# Fitting a minibinder to a helix and a strand edge on an arginase family protein

This site poses two chemical problems at once. A helix presents greasy side chains with charged ones around them, so a binder has to cover the grease without stranding a charge away from water. Beside it runs a strand whose backbone offers hydrogen bonds to a partner held in the right register. The target is an arginase family protein from Bacteroidota, possibly a single domain of it, and the binder has 68 residues.

Target sequence: MLETMDKLHFDCYRVGSVKENMEEMEPVIRNSHLLSFDMTAVAHAYAPATTASPNGFNGEEACVLMRYAGMSPNINSIGIYGYDVQHDKDELTAKQISHMLWYVLDGRSRARREAQLDERDSFNEYHTAFAEVETTFLQSKKTGRWWMQLPDKKFIACSYKDYLLASSNEIPERWLRAQERG

Starting binder: GKSLLYMTEEEQIKIFPLLKDITIVPTSKEEKKKFVDELAKKYPGIDKEEIEEILYLIIINYKKKKDN

Here is the predicted structure of the unmutated complex.
């Protein structure tokens, strides 16, 4: 199970949901202040020193999620849980976690060139309307990452899919959820 | 920017033991600093303070309870 927290809102994500569209987790993590990663979400073969089931994330998928955490300017804490160090005699689980730590560092390296949102020349700006709501999207010229403006004029992280939905006069679910929390 | 994932096999052999040590034991500031110092030798111009700060944000909660 993958868990995130944005301000005082706590979200839990199941392995199957995350695997269906990994790219949609990047904006979730970019908006989050805390990421909790339970190693039992990794398939047992990649993390034998856990109580994991045979099905779950493969090792690379776990690493990609850690890269998203490293790319996030908002993450204040990354917790990794469920590692049974006493039963890791071949150190395979420790090696998997060490690769995950490396991906956090890689993510930070990729994100350090990101512009501040008030540096307007560093972003492509797109104006859409859906359900009679005018919405501005920003795409970073430096990283390609997307932001979506809320009615209160604040920007939140979003995906290219959110932009495509809005451009097709469909309400992005991420926009609706942000309004409900808001 | 260039991903650190494109490190050579020789570079990986030097760095991964340090990452494994951070993973297996409760990590001291000295051990995290040692890792950052080694990384900086291979990638001049990295922001050492930034890397240290991100490593301090990572908490590994070890399962310490023994089987009965």
């Amino acid at each position: 199970m993958l868990e995130t927290m944005d301000k005082l809102h706590f979200d839990c994500y199941r392995v199957g949901s995350v695997k269906e569209n990994m790219e949609e987790m990047e904006p979730v993590i970019r908006n989050s202040h805390l990421l909790s990663f339970d190693m039992t979400a990794v398939a047992h073969a990649y993390a034998p020193a856990t109580t994991a089931s045979p099905n779950g994330f493969n090792g690379e998928e776990a690493c990609v999620l850690m890269r998203y955490a490293g790319m996030s300017p908002n993450i204040n804490s990354i917790g990794i849980y469920g590692y049974d160090v006493q039963h890791d005699k071949d150190e395979l689980t420790a090696k998997q976690i060490s690769h995950m730590l490396w991906y956090v560092l890689d993510g930070r390296s990729r994100a350090r060139r990101e512009a501040q949102l008030d540096e307007r020349d560093s972003f492509n700006e797109y104006h859409t309307a859906f359900a009679e709501v005018e919405t501005t999207f920003l795409q970073s010229k430096k990283t390609g990452r997307w932001w979506m403006q809320l009615p209160d004029k604040k920007f939140i992280a979003c995906s290219y899919k959110d932009y495509l939905l809005a451009s097709s006069n469909e309400i992005p679910e991420r926009w609706l959820r942000a309004q409900e929390r808001g | 920017g260039k991903s650190l994932l494109y490190m050579t096999e020789e570079e990986q052999i030097k760095i991964f033991p340090l990452l494994k040590d951070i993973t297996i034991v409760p990590t001291s500031k000295e051990e995290k600093k040692k890792f950052v110092d080694e990384l900086a030798k291979k990638y001049p111009g990295i922001d050492k303070e930034e890397i240290e700060e991100i490593l301090y944000l990572i908490i590994i909660n070890y399962k310490k309870k023994k089987d009965n």

Residues numbered above 70 belong to the target, and the rest to the binder unless labelled otherwise. The binder's N-terminal loop, helix 1 and helix 3 lie against the target helix, while its strand pairs with Ile78 and Ile80. Each step makes its swaps in the parent sequence, meaning the best design so far. All structures and outcomes here are computed predictions, untested by experiment.

## The helix faces and the strand edge

When T23V+E50F+L55I is introduced into the parent sequence, predicted binding holds about steady. In helix 1, Thr23 lies against Ala94 and Ile97, whereas Val23 meets Tyr83 and Ile97. In helix 3, Phe50 trades the Arg108 contact of Glu50 for Leu105, and Glu53 picks up a salt bridge to Arg108. Position 55 has no lasting contact either way. Gains and losses may cancel, and the parent stays.

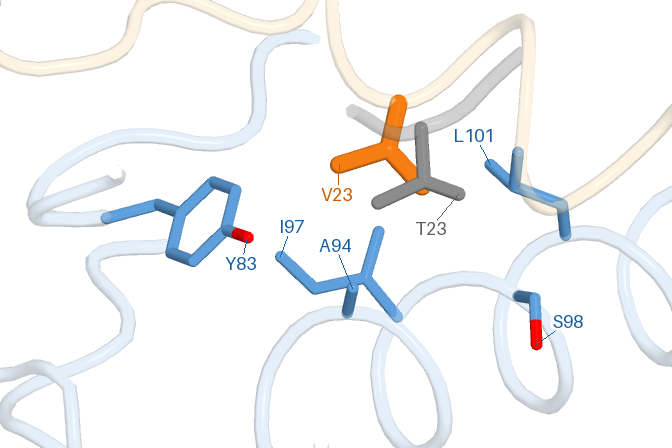
T23V beside target Tyr83, Ala94 and Ile97, with the old side chain gray, the new one orange and target residues blue. Each close-up shows one of several predicted models, with close polar atoms joined by dashes; some don't hold up in repeat predictions, and the text doesn't count them.

Introduce I51S+I59V and what you get is a decline in predicted binding. The variant cannot be placed reliably on the target. Ile51 only grazes Leu105, and Ile59 bonds to Ile78 and Ile80 through backbone atoms that valine also has. Those contacts explain little, so the smaller side chains may be weakening the binder's own core.

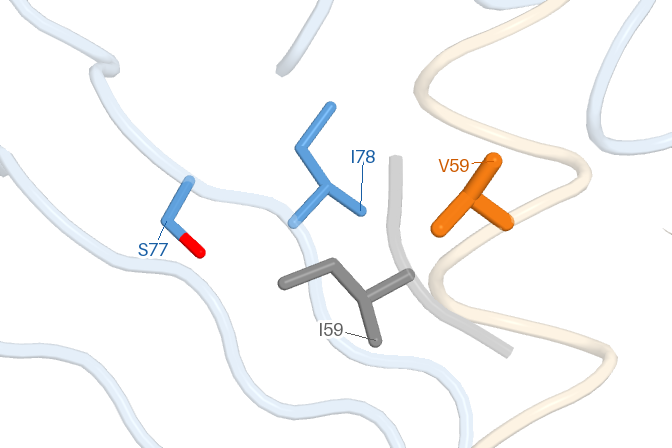
I59V laid onto the parent's pose, near target Ser77 and Ile78.

For M7L+L19F+K63R, the binding outlook is likely negative, and the binder's position becomes uncertain. In the parent, Met7 brushes Trp102, Leu19 sits against Ser98 and Trp102, and Lys63 lies on Asp84 with a backbone bond to Tyr83. A rigid phenyl ring could crowd the space that Leu19 fills, though any of the swaps might be responsible.

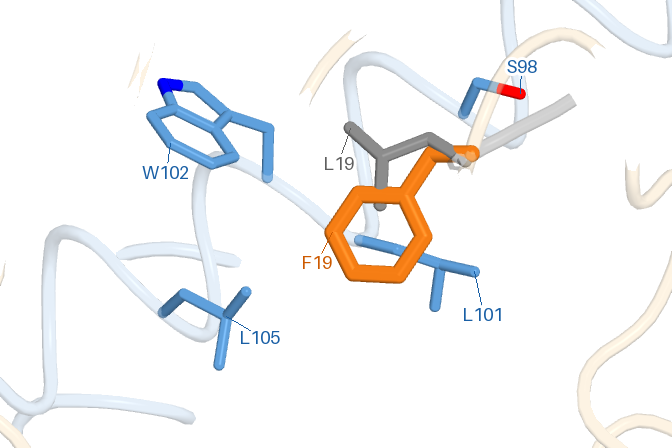
L19F among target Ser98, Leu101, Trp102 and Leu105.

When S3H+L5I goes into the parent sequence, predicted binding declines. Both swaps are in the N-terminal loop, where Ser3 skims Asp106 and Leu5 rests on Trp102 and Asp106. Isoleucine branches closer to the backbone and histidine adds bulk, so either could disturb the loop, but the model gives no dependable arrangement to check.

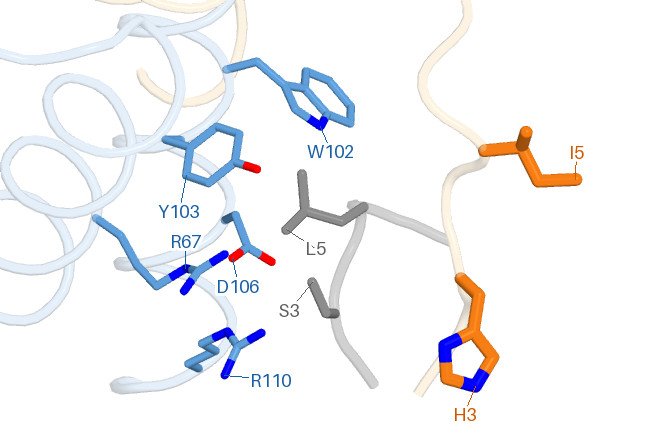
S3H and L5I laid onto the parent's pose, near target Trp102, Asp106 and Arg110.

## Along the target helix and onto Ile78

Introduce L4M+F16M+I54V and you get no real shift in predicted binding. Leu4 and Phe16 both touch Trp102, and both methionines give that up: Met4 lies on Leu105 and Ser109, Met16 on Ser98 and His99. Val54 keeps the Val104 and Leu105 contacts of Ile54 and adds Arg108. These nonpolar replacements seem able to repack without net gain, so the parent is retained.

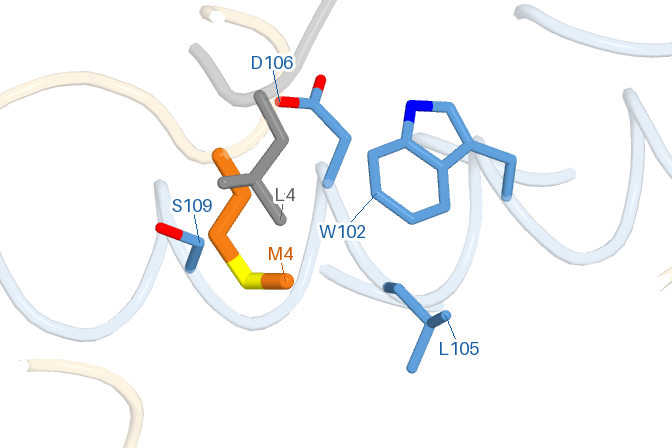
L4M beside target Trp102, Leu105, Asp106 and Ser109.

The binding outlook for T23V+L57R is likely negative, with no well-defined complex. Leu57, at the end of helix 3, lies against Asn76 and makes a backbone hydrogen bond to Ile78. Since Val23 appears in an earlier neutral combination, suspicion falls on Arg57, which brings a long, charged side chain to the start of the strand pairing.

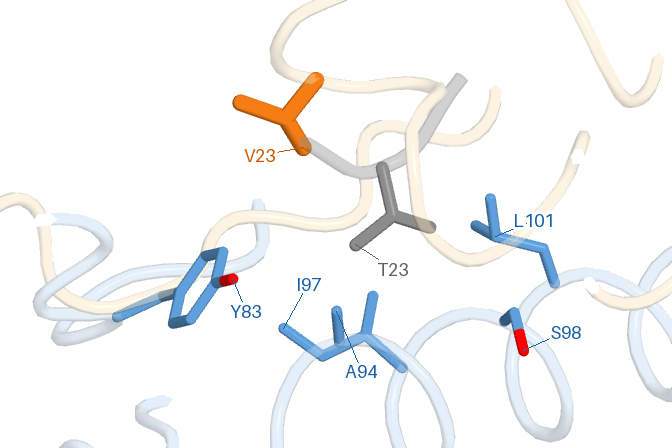
T23V laid onto the parent's pose, among target Tyr83, Ala94, Ile97, Ser98 and Leu101.

When I54D+L57V+I58V is introduced, predicted binding declines and the docking becomes unreliable. Ile54 and Ile58 cover a greasy patch formed by Ile78, Leu101, Val104 and Leu105. Aspartate would put a charge on that patch, while the valines shorten the side chains at 57 and 58. Poorer burial is a reasonable guess, with the blame undivided.

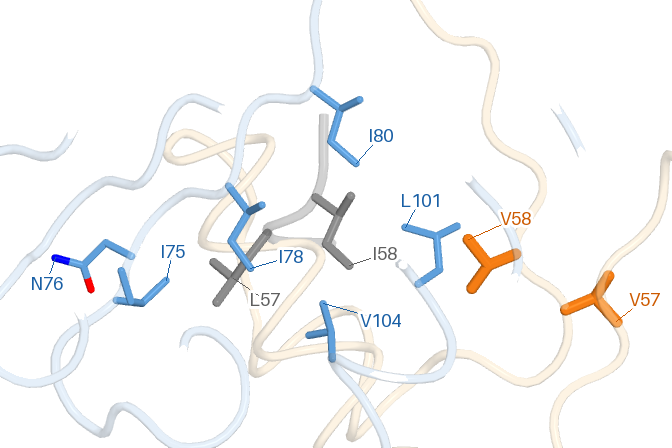
L57V and I58V laid onto the parent's pose, near target Asn76, Ile78, Leu101 and Val104.

Introduce L5Y+T23V and you get a large improvement in predicted binding. Tyr5 leaves Trp102, lies against Asp106 and Arg110, and hydrogen-bonds to the Asp106 backbone. Tyrosine plausibly suits this polar rim, offering both a flat ring and a hydroxyl.

Val23 has a methyl where threonine has a hydroxyl, and it now reaches Tyr83, Ser98 and Leu101 as well as Ala94 and Ile97. Leu19 also gains Leu101. Val23 brings no gain in its earlier combinations, so the benefit may come from Tyr5 or from the pairing. Both swaps enter the parent sequence.

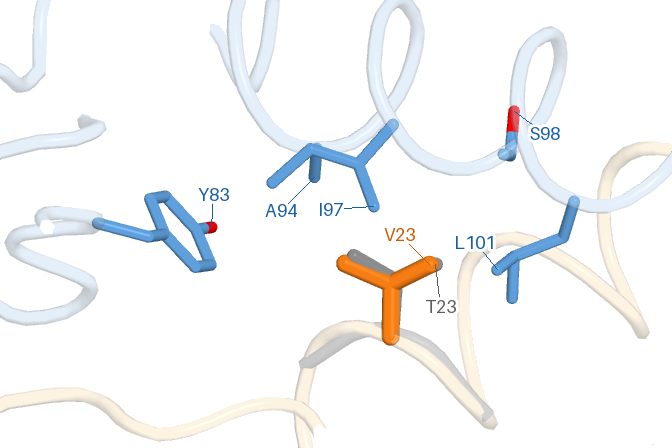
T23V among target Tyr83, Ala94, Ile97, Ser98 and Leu101.

For F16L+I60L, the binding outlook is likely strongly negative, and the model finds no convincing placement. Phe16 lies on His99 and Trp102, while Ile60 in the strand lightly touches Ile80, Tyr83, Ile97 and Leu101. Methionine is tolerated at 16 in an earlier combination, so losing the ring is an incomplete explanation. Leucine's shape may fit poorly there, or the strand may miss isoleucine's beta branching.

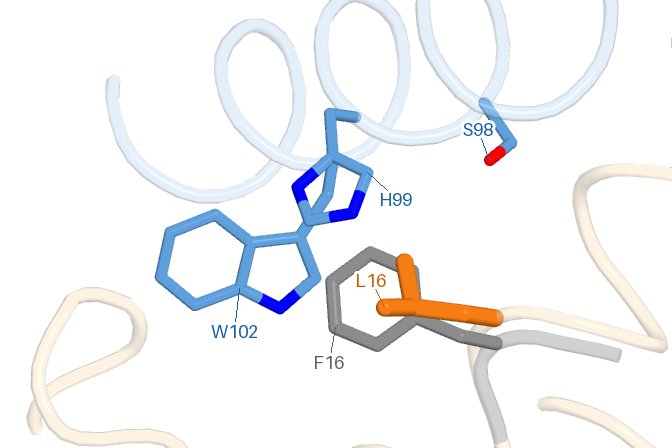
F16L beside target Ser98, His99 and Trp102.

## Glu91 and the Tyr83 loop

When K20F+I24D is introduced into the parent sequence, predicted binding falls sharply. Lys20 forms a salt bridge with Glu91, and both it and Ile24 touch Ala94. Neither replacement keeps a stable contact with the target. Phenylalanine cannot pair with a carboxylate, and Asp24 brings a like charge toward the Glu91 region, so both may contribute.

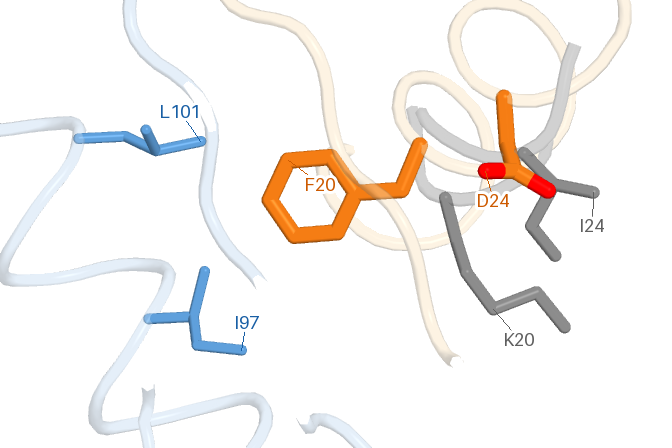
K20F and I24D, with the old binder laid onto the new pose, near target Ile97 and Leu101.

Introduce K20R+N61F+K63V and you get an improvement in predicted binding. Arg20 preserves the Glu91 salt bridge and adds a hydrogen bond to the Ser98 backbone. Phe61 keeps the Ile80 backbone bond and Tyr81 contact of Asn61 while also covering Gly79.

Lys63 only skims Tyr83 and Val85 in this parent, whereas Val63 settles against Gly82, Tyr83 and Asp84 and restores the backbone bond to Tyr83. Valine's preference for an extended backbone may help. The swaps share the credit, and all are carried forward.

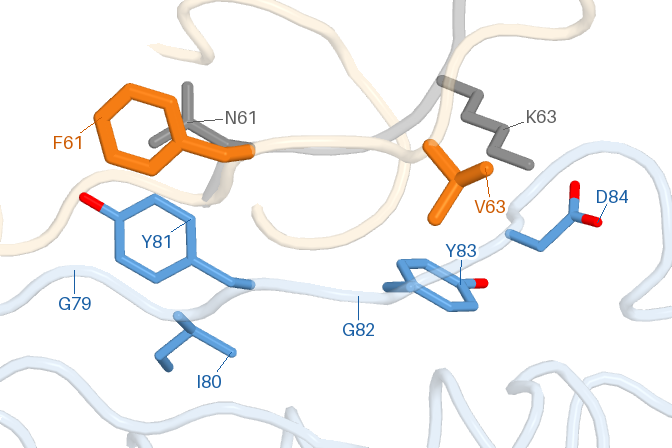
N61F and K63V along the target stretch from Gly79 to Asp84.

The binding outlook for V23K+V63K is likely strongly negative, with no trustworthy bound arrangement. Lys23 would push a charge into the largely nonpolar pocket around Tyr83, Ile97 and Leu101. Lys63 removes the valine that lies along Gly82 to Asp84, but earlier parents manage with lysine there, making position 23 the likelier problem.

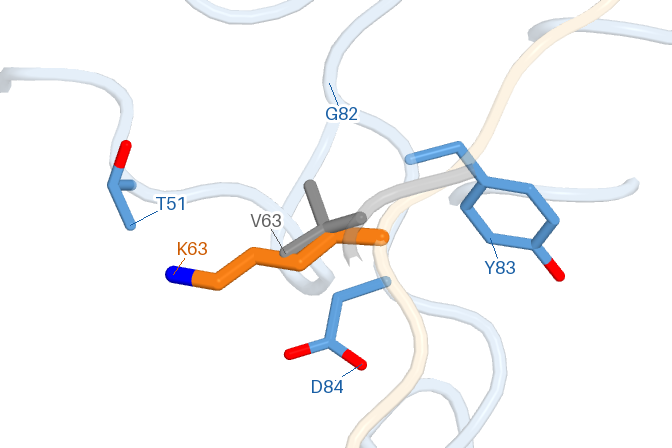
V63K near target Gly82, Tyr83 and Asp84.

When I60V+Y62F is introduced, predicted binding drops steeply and the complex is left unresolved. Ile60 makes only glancing contact with Ile80, Tyr83 and Ile97, while Tyr62 lies on Tyr83 and Val85. The swaps remove just a methyl and a hydroxyl, and the contacts do not account for so large a loss. Valine keeps beta branching, so that feature may not be enough at 60.

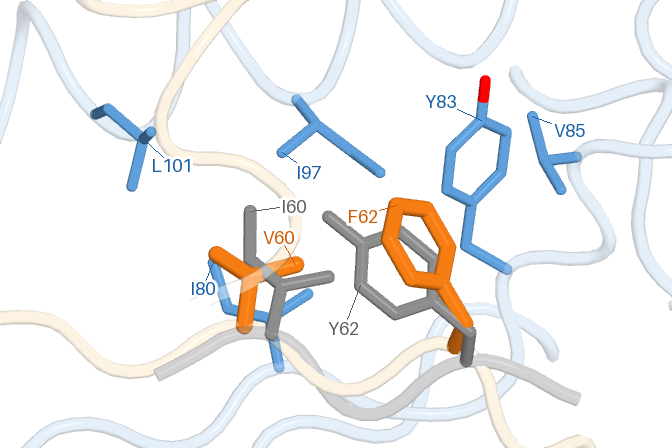
I60V and Y62F near target Ile80, Tyr83, Val85 and Ile97.

## The arginine rim and the flanks of the strand

Introduce Y6H+E50L and you get an improvement in predicted binding. Tyr6 has no persistent target contact, and His6 just brushes Arg112. Glu50 lies on Arg108 and forms a salt bridge with Arg112, both of which Leu50 gives up without finding a new partner.

The larger change is nearby: Leu4 and Tyr5 move onto Arg108, with Tyr5 hydrogen-bonding to it, while Leu4 and Met7 leave Trp102 and Phe16 leaves Ser98. Removing Glu50 may free Arg108 for the loop, although neither swap is tested alone. Both join the parent sequence.

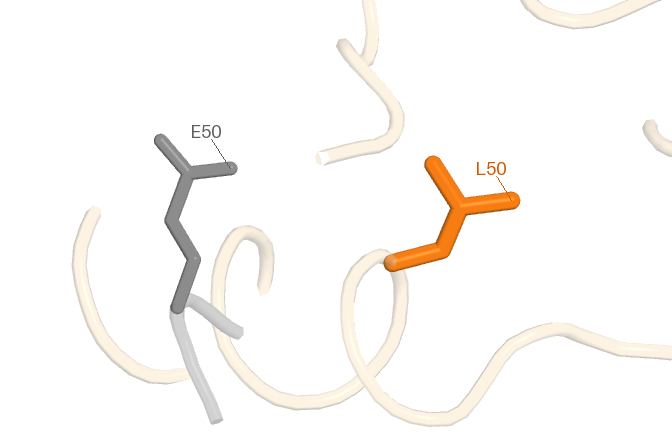
E50L, with the old binder laid onto the new pose and no target residue close enough to draw.

For I54A+Y62M, the binding outlook is likely strongly negative, and no clear binding mode emerges. Alanine would leave little side chain where Ile54 meets Leu105, a deeper cut than the valine tolerated earlier. Methionine replaces the ring that Tyr62 lays on Tyr83 and Val85 with a flexible chain. Either could loosen the packing.

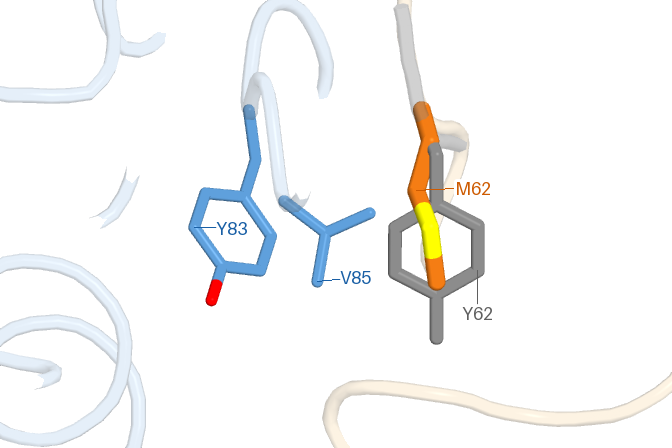
Y62M beside target Tyr83 and Val85.

When L57E+K65R is introduced into the parent sequence, predicted binding declines sharply, and the binder's placement is in doubt. Lys65, in the tail, has no regular target partner, and arginine keeps its charge. Leu57 lies against Asn76 and Ile78 and shields a backbone bond to the latter, so glutamate is the stronger suspect. With arginine and valine also appearing in losing variants, both size and greasiness may matter here.

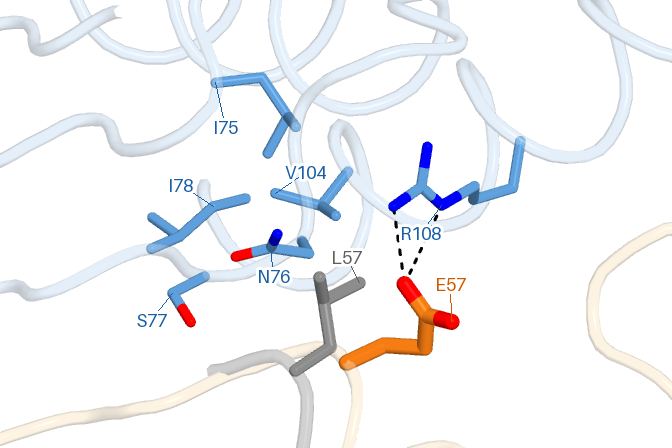
L57E near target Asn76, Ser77, Ile78 and Arg108.

## What this target wants from a binder

The best design overall carries L5Y+Y6H+K20R+T23V+E50L+N61F+K63V. It is predicted to bind far better than the start, and its interface is modelled with confidence.

Final binder: GKSLYHMTEEEQIKIFPLLRDIVIVPTSKEEKKKFVDELAKKYPGIDKELIEEILYLIIIFYVKKKDN

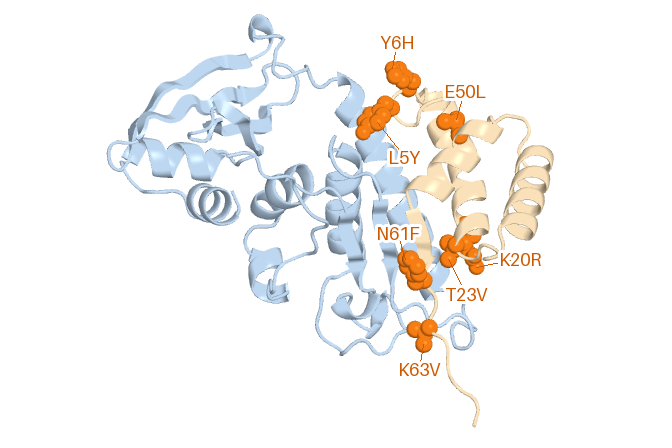
The whole final complex, with the target pale blue, the binder pale orange and side chains that differ from the start as orange spheres.

The predictions favor a nonpolar centre, though every lesson comes from combined swaps. Binder Phe16, Leu19, Ile54 and Ile58 cover the target helix around Trp102, Leu101, Val104 and Leu105, and a compact valine at 23 fits between Tyr83 and Ile97. Next to them, backbone bonds from 57, 59, 61 and 63 fasten the binder to Ile78, Ile80 and Tyr83. The favored side chains along that stretch are leucine at 57, isoleucines at 58 to 60, phenylalanine at 61, tyrosine at 62 and valine at 63.

At the edges, the predictions favor a positive residue at 20 for Glu91 and a tyrosine at 5 that can both pack and hydrogen-bond on the rim around Arg108. The salt bridge from position 50 appears dispensable. They argue against charges at 23, 24, 54 and 57, against cutting 54 back to alanine, and against assuming that conservative swaps in and around the strand are harmless.